# Refining a nanobody against an Ignicoccus AsnC-family regulator

The target is an AsnC-family transcriptional regulator from Ignicoccus.

Target sequence: MARVYLLIKTESGMEEKVYQALKGLDYVSRVDIVTGPYDVIAIFEADSLSKIEDYILNKVRKSEGIRETTTLIALTA

Starting nanobody, numbered sequentially along its chain: QVQLQESGGGLVQAGDSLRLSCAASGRTSRINAMGWFRQAPGKEREFVAASGSRTYYADSVKGRFTISRNNAKNTVYLQMNSLKPEDTAVYYCVAALSLLLIANNPDEAAPYWGQGTQVTVSS

Folding the sequences together gives this model.
Amino acid sequence: MARVYLLIKTESGMEEKVYQALKGLDYVSRVDIVTGPYDVIAIFEADSLSKIEDYILNKVRKSEGIRETTTLIALTA
Amino acid sequence: QVQLQESGGGLVQAGDSLRLSCAASGRTSRINAMGWFRQAPGKEREFVAASGSRTYYADSVKGRFTISRNNAKNTVYLQMNSLKPEDTAVYYCVAALSLLLIANNPDEAAPYWGQGTQVTVSS
């Protein structure tokens, strides 16, 4: 089991659009619009880290409205 | 507690080739991706190449640089062909649990960084 927290800064006014786009994706167990230095947080879970890597690198980074991402990988998963 | 040691840097002429090596030692069981960043004088560190589940290159080096790994030796290589003066930089080896950590912002990208090796390309 692997778990990744994706911390997202969106383009201005794009928080809801990014939230809705991520909410419907494979491996996403939770997504929230949040306060603080980031706008959206998404949690990805899969049976291997490589599946999450491939999905984020090829699919998520193509999402409109994402300005910047920071990746945290759970070591306790 | 992972140590990275780069080697292979030096002074060369434009058009020459160099091969950089980086060996990881210590607690390497959580290293699944390795790669290279570089920093030219007065500039920010920039991504060069990374190898993990896939291989990625910066646009400025595609077709000229090749990254490869020997996983049994925990060693990553960067073959640099057709070198240009703009390739002059300190080259840093990086290692991480995942390509996701390497592909991020260099200040947050990887838990382990090498000390760097100088590559100078004269015109």

Every structure and binding effect described here is inferred by computation, and none has been measured.

## Round 1: L97P

Problem: Is the binder's CDR3 replacement L97P positive, negative or null for affinity?

Solution: Null, most likely, since predicted binding stays about the same. The original leucine packs against the target's L49 and I73. The proline variant has no reliable modelled pose, so we can't tell what becomes of those contacts, and the tie deserves caution. The starting design remains the template, the best design so far and the base for the next replacement.

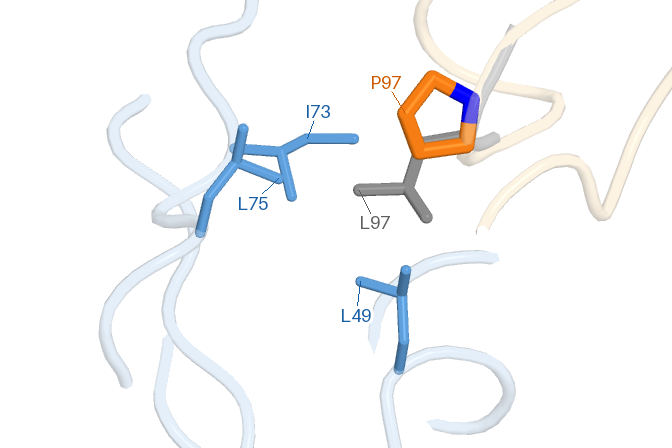
L97P near the target's L49, I73 and L75, with the old side chain in gray, the new one in orange and target residues in blue. Here and below, any dashes link polar atoms that lie close in one sampled model; a bond that most other predictions lack is treated as absent in the text.

## Round 2: R54Y

Problem: Does R54Y, in the binder's CDR2, cost us anything in binding?

Solution: No cost is predicted; binding holds. The arginine forms a salt bridge with the target's D54, while tyrosine rests against D54 and hydrogen-bonds to the target's N58.

Elsewhere, the binder's L100, A103 and N104 pick up contacts with the target's V4, R61 and T71, respectively, and the binder's Y56 comes away from the target's L57. The gains and losses may simply cancel. The template keeps its arginine.

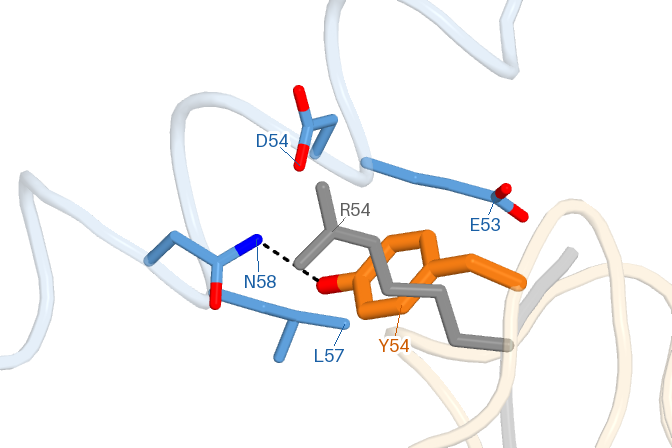
R54Y alongside the target's E53, D54, L57 and N58.

## Round 3: S53H and L100K

Problem: Do S53H in CDR2 and L100K in CDR3 weaken the interaction with the target?

Solution: Yes, the pair is predicted to weaken it. In the template, the binder's S53 hydrogen-bonds to the target's E53, and its L100 nestles among the target's E53, I56, L57 and T71.

The variant can't be placed with confidence. A charged lysine seems a poor match for that partly greasy site, and histidine may be too bulky to stand in for serine, but either replacement could be responsible. Neither is kept.

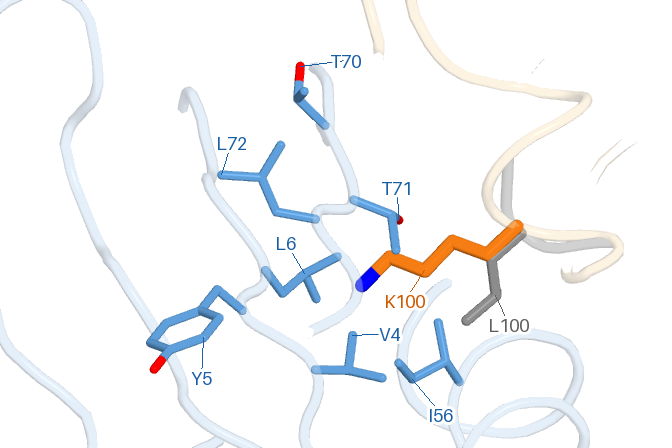
L100K laid onto the earlier design's pose, near target residues including V4, L6, I56 and T71.

## Round 4: S98G

Problem: How would you rate the binder's CDR3 replacement S98G for affinity: positive, negative or null?

Solution: Negative, according to the prediction. S98 also hydrogen-bonds to the target's E53, and glycine has no side chain to do that job. It may loosen the loop as well, though without a trustworthy pose for the variant, both explanations are inferences. Serine stays.

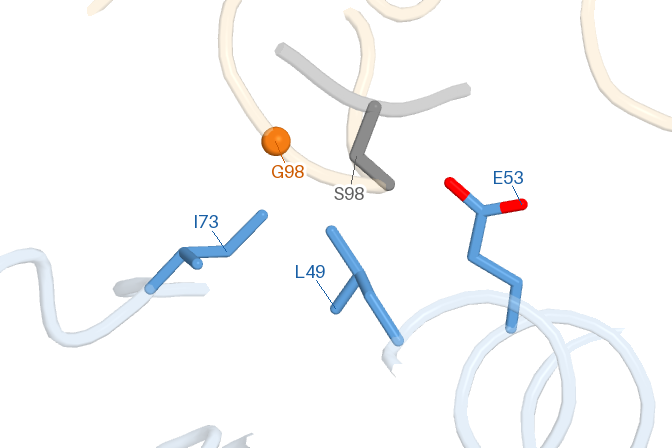
S98G laid onto the earlier design's pose, beside the target's L49, E53 and I73.

## Round 5: S98D

Problem: Do we give up any binding with S98D at the same binder position?

Solution: Yes, the model expects a loss. Serine's hydroxyl can donate a hydrogen bond to the target's E53, whereas aspartate normally can't, and it would bring one negative charge close to another. That is a plausible cause, although the variant's pose is again uncertain. The template is unchanged.

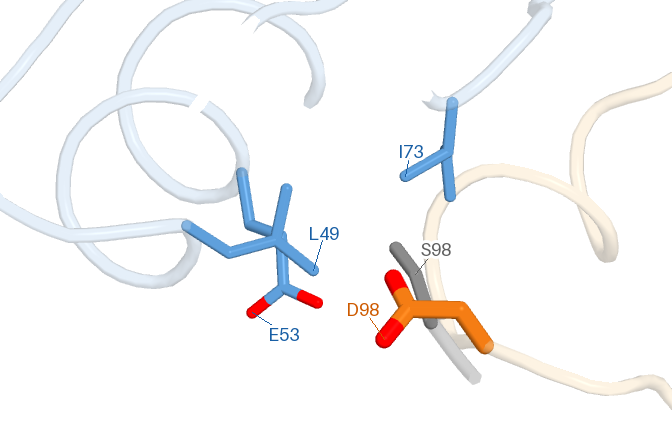
S98D with the target's L49, E53 and I73.

## Round 6: A103V

Problem: Does A103V, in the binder's CDR3, weaken the interaction?

Solution: No, the predicted interaction tightens. Alanine only grazes the target's R61, but valine packs against L57 on the target's helix. The binder's L100 also gains contact with the target's V4, and its L101 with the target's T71.

Valine's extra methyl groups probably cover a hydrophobic surface that alanine is too short to reach. A103V joins the template.

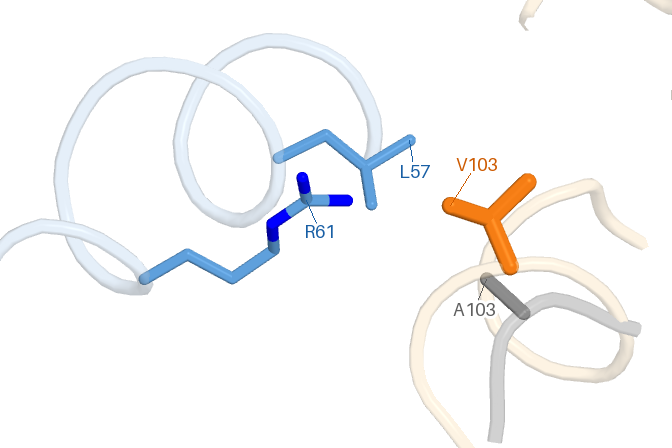
A103V next to the target's L57 and R61.

## Round 7: S53N and V103Q

Problem: Taken together, are the binder replacements S53N and V103Q positive, negative or null for affinity?

Solution: Negative, most likely, as computed binding falls. The template's S53 hydrogen-bonds to the target's E53, and its V103 leans on the target's L57.

No dependable pose emerges for the variant. Glutamine is a more polar partner for leucine than valine is, and asparagine may not reproduce serine's bonding geometry, but this round can't separate the two effects. Both are dropped.

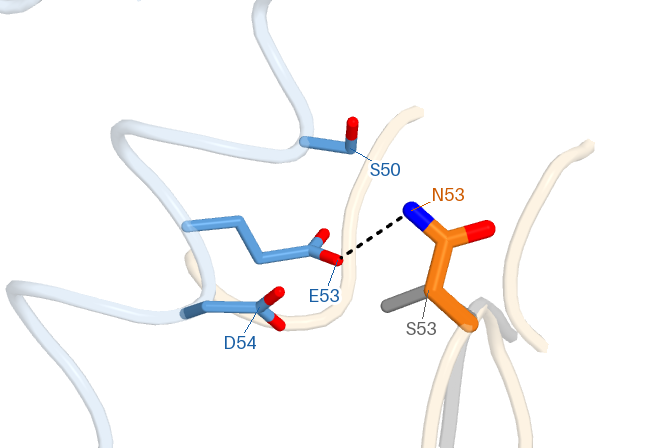
S53N near the target's S50, E53 and D54.

## Round 8: R54G

Problem: Does the binder's R54G cost us anything in binding to the target?

Solution: No, predicted binding holds about level. The salt bridge to the target's D54 disappears, and glycine makes no lasting contact in its place.

With tyrosine also tolerated here, the bridge seems to be worth little. Exposed charge pairs often are, because water solvates both partners well when they are apart. With nothing gained, the template retains R54.

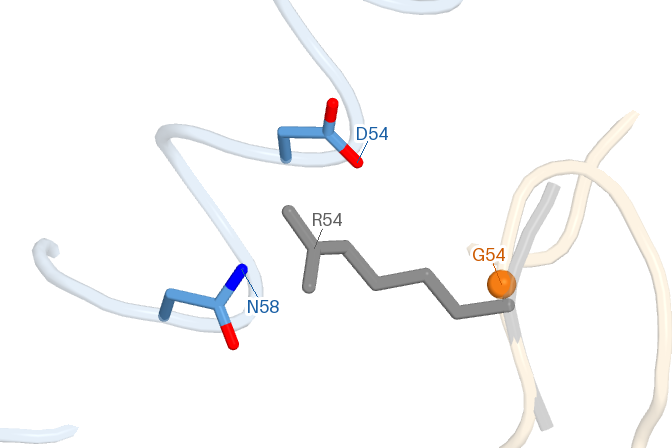
R54G beside the target's D54 and N58.

## Round 9: L99F

Problem: Is the interaction any weaker with L99F in the binder's CDR3?

Solution: Yes, it is predicted to weaken. L99 packs against the target's E53 and hydrogen-bonds to it through the binder's backbone.

Phenylalanine has the same backbone atoms, so one possibility is that its ring fits poorly and pushes the loop out of position. The variant's pose is too uncertain to check this. We keep leucine.

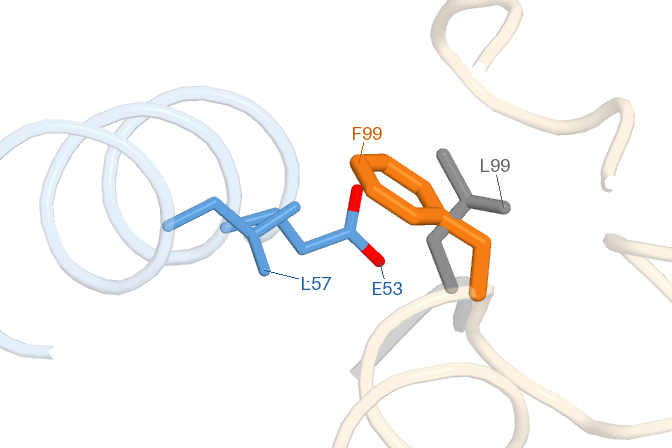
L99F with the target's E53 and L57.

## Round 10: N105D

Problem: Rate the binder's CDR3 replacement N105D for affinity: positive, negative or null?

Solution: Positive, by the prediction. Asparagine hydrogen-bonds to the backbone of the target's T71. Aspartate preserves that bond, adds hydrogen bonds to the side chains of the target's T69 and T71, and packs against T70 and T71. The binder's S98 and N104 also settle against the target's E53 and L57, respectively.

This threonine-rich strand offers hydroxyl and backbone donors, which probably suit a carboxylate, a strong hydrogen-bond acceptor. N105D is carried forward.

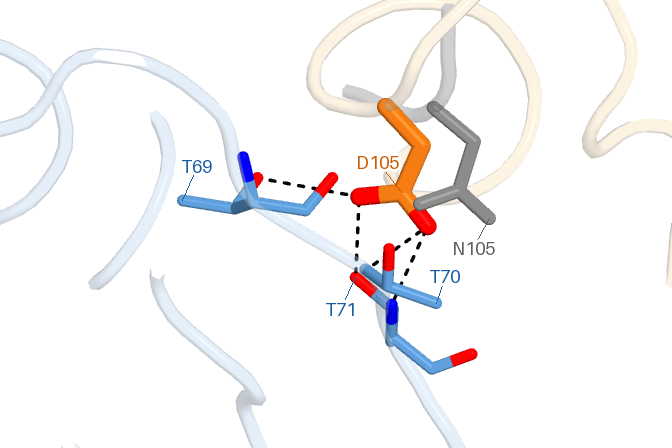
N105D against the target's T69, T70 and T71.

## Round 11: L97Y and N104L

Problem: Do the binder's CDR3 replacements L97Y and N104L cost us any binding?

Solution: No, together they gain predicted binding. In the current template, L97 touches the target's I73, while tyrosine spreads across L49, I73 and L75, a hydrophobic patch well suited to a broad ring.

At binder position 104, asparagine packs against the target's L57 and hydrogen-bonds to T69. Leucine trades those for contact with the target's R61, whose side chain has a long nonpolar stem. The binder's S98 stops packing against the target's E53. The credit belongs to the pair, and both enter the template.

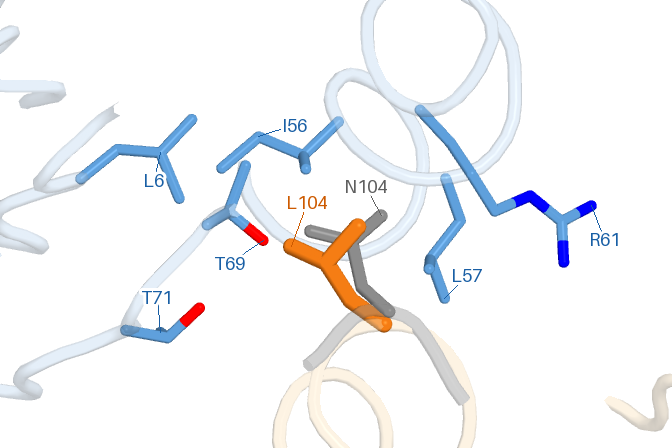
N104L among the target's L6, I56, L57, R61, T69 and T71.

## Round 12: D107P

Problem: Does D107P, in the binder's CDR3, weaken the interaction with the target?

Solution: No, the modelled interaction becomes much tighter. Neither aspartate nor proline makes steady contact with the target, but their neighbors shift. The binder's L104, D105 and P106 pack more closely against the target's T69, T71 and E68, respectively, while its L101 lets go of the target's I73.

The effect looks indirect. Proline restricts the backbone and may hold the loop in a shape that fits the target's strand. Removing a negative charge from the vicinity of the target's E68 could also help. D107P becomes part of the template.

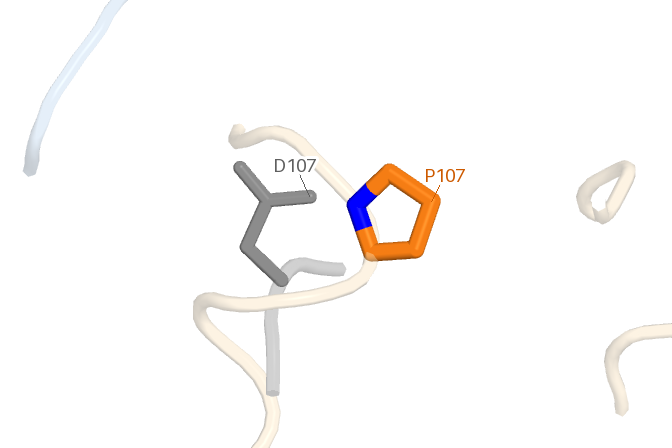
D107P, with no target residue close enough to be drawn.

## Round 13: D105Q

Problem: Is the binder's D105Q positive, negative or null for affinity?

Solution: Strongly negative, in the prediction. Yet glutamine retains aspartate's contacts with the target's T69, T70 and T71, and even adds a hydrogen bond to T69's backbone. The binder's L101 regains the target's I73, while its P106 loses the target's E68.

These contacts don't explain so large a drop. Since aspartate also outperforms asparagine here, a short, charged side chain may be what matters. D105 stays.

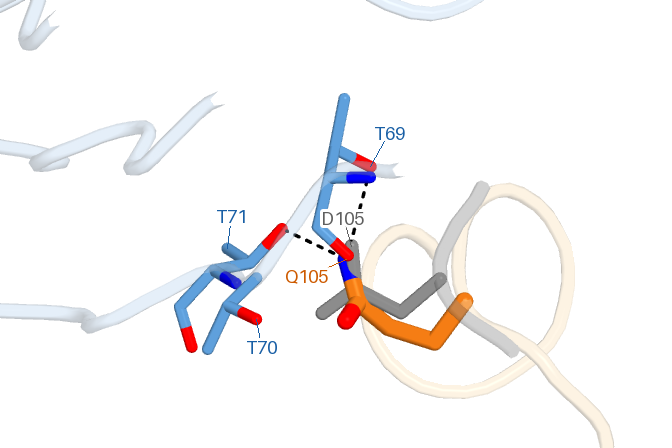
D105Q beside the target's T69, T70 and T71.

## Round 14: L104S and D105T

Problem: Does pairing L104S with D105T in the binder cost us anything?

Solution: Yes, a great deal of predicted binding is lost. L104 packs against the target's R61 and T69, whereas serine merely brushes R61. Threonine sustains none of D105's contacts with the target's T69, T70 and T71, and the binder's P106 leaves the target's E68.

The binder's Y56 and L100 form new hydrogen bonds to the target's N58 and R61, and its L101 returns to the target's I73, apparently without making up the difference. The loop seems to lose much of its hold on the strand, though we can't divide the blame between the replacements. The template stands.

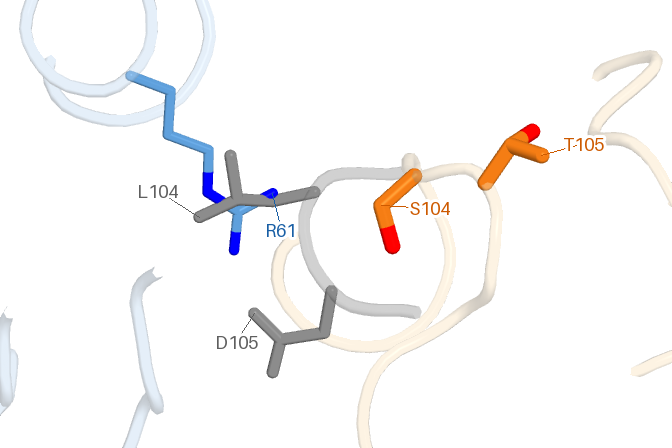
L104S and D105T near the target's R61, with the old binder laid onto the new pose.

## Round 15: S98A

Problem: Does the binder's S98A weaken the interaction?

Solution: Yes, it is predicted to weaken sharply. Alanine is close to serine in size but lacks the hydroxyl that bonds to the target's E53.

The variant has no convincing pose to inspect. Still, glycine, aspartate and alanine all fare worse than serine, and none has a side chain suited to donating that bond. The hydroxyl is the likeliest common thread, and S98 is retained.

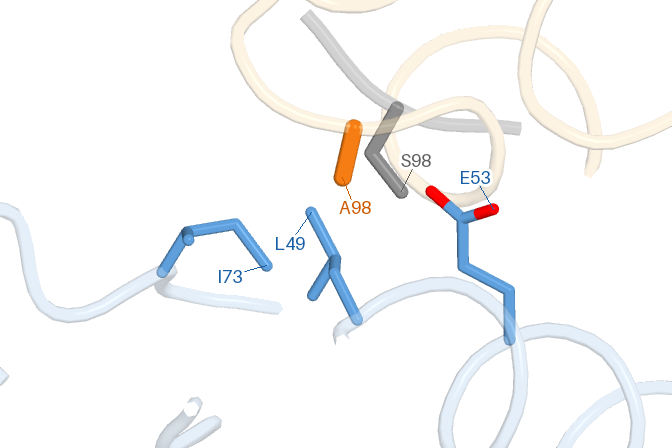
S98A near the target's L49, E53 and I73.

## Round 16: L104D

Problem: Would you rate the binder's L104D positive, negative or null for affinity?

Solution: Negative, and by a wide predicted margin. Leucine packs against the target's R61 and T69. Aspartate still touches R61 but forms no salt bridge with it, and the T69 contact goes. New hydrogen bonds appear from the binder's Y56 to the target's N58, and from the backbone of its V103 to the target's R61.

A nearby arginine doesn't guarantee a good site for an acid. This one appears to prefer nonpolar packing, so leucine remains.

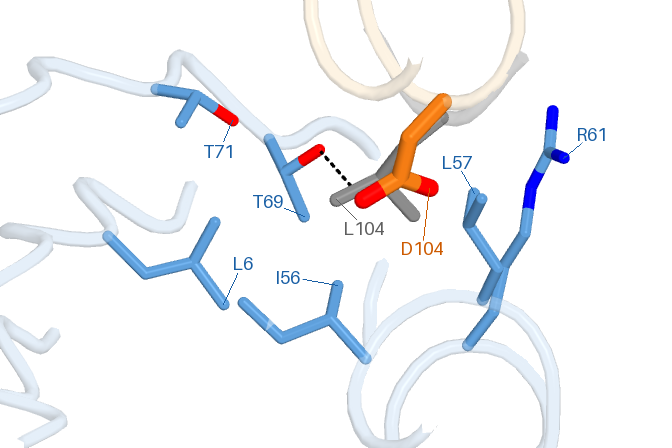
L104D among the target's L6, I56, L57, R61, T69 and T71.

## Round 17: Y97A

Problem: Do we lose any binding with Y97A in the binder?

Solution: Yes, computed binding drops. Tyrosine covers the target's L49, I73 and L75, while alanine scarcely reaches L49.

This suggests that the ring contributes in the present template. Proline's tie with leucine in the starting design, uncertain as it is, cautions against treating size as the whole story. Y97 is kept.

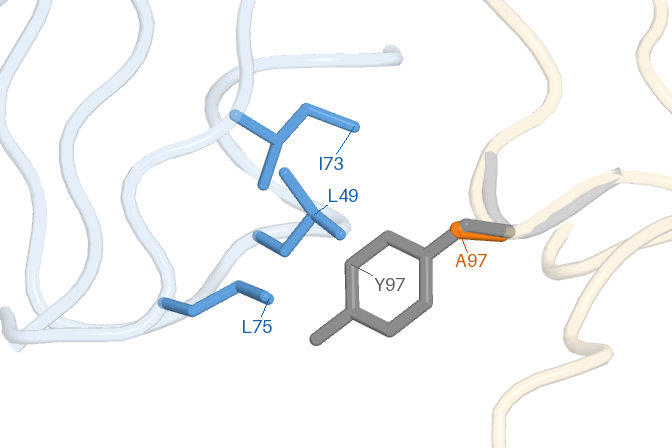
Y97A with the target's L49, I73 and L75.

## Round 18: V103G

Problem: Does the binder's V103G weaken its interaction with the target?

Solution: Yes, the predicted interaction is far weaker. Valine packs against the target's L57, but glycine makes only glancing contact with L57 and R61. Valine outperforms alanine here too, which points to a need for some nonpolar bulk, and glycine may also make the loop floppier. The template keeps V103.

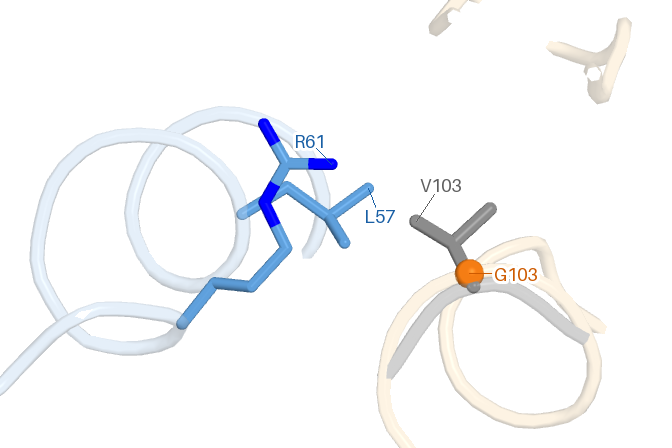
V103G beside the target's L57 and R61.

## The best design and what this target wants

The best design is the template from round 12, carrying L97Y, A103V, N104L, N105D and D107P. It is predicted to bind far better than the starting nanobody, and its interface is modelled with confidence.

Final sequence: QVQLQESGGGLVQAGDSLRLSCAASGRTSRINAMGWFRQAPGKEREFVAASGSRTYYADSVKGRFTISRNNAKNTVYLQMNSLKPEDTAVYYCVAAYSLLLIVLDPPEAAPYWGQGTQVTVSS

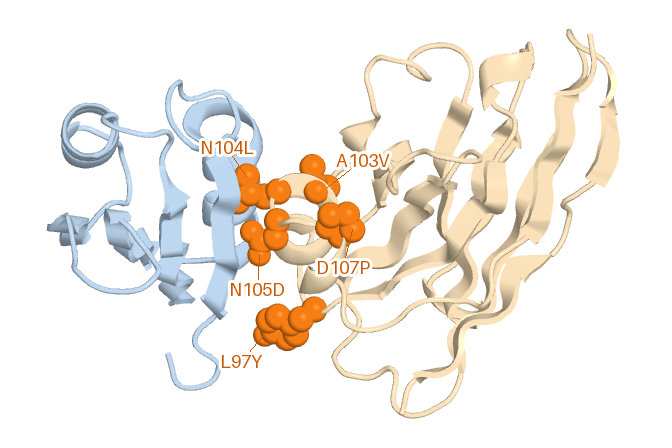
The final complex, with the target in pale blue, the binder in pale orange and side chains that differ from the start as orange spheres.

The predictions favor a CDR3 that spans the target's helix around E53 to R61 and its strand from E68 to I73. On the helix, the target's E53 wants hydrogen-bond donors, supplied by the binder's S53, S98 and L99 backbone. The evidence is strongest for serine at 98. On the strand, the target's T69 to T71 favor a short carboxylate, the binder's D105.

Around these polar anchors, the predictions favor well-fitted hydrophobic side chains. The binder's Y97 covers the target's L49, I73 and L75, its V103 meets the target's L57, and its L104 lies against the target's R61 and T69. The binder's L100 sits between helix and strand, although it is never replaced on its own. Proline is favored at binder position 107, perhaps for shaping the loop, while position 54 tolerates both tyrosine and glycine.

In the binder, the predictions argue against removing the hydroxyl at 98, putting phenylalanine at 99, trimming 97 to alanine or 103 to glycine, placing aspartate at 104, and exchanging the aspartate at 105 for a neutral amide.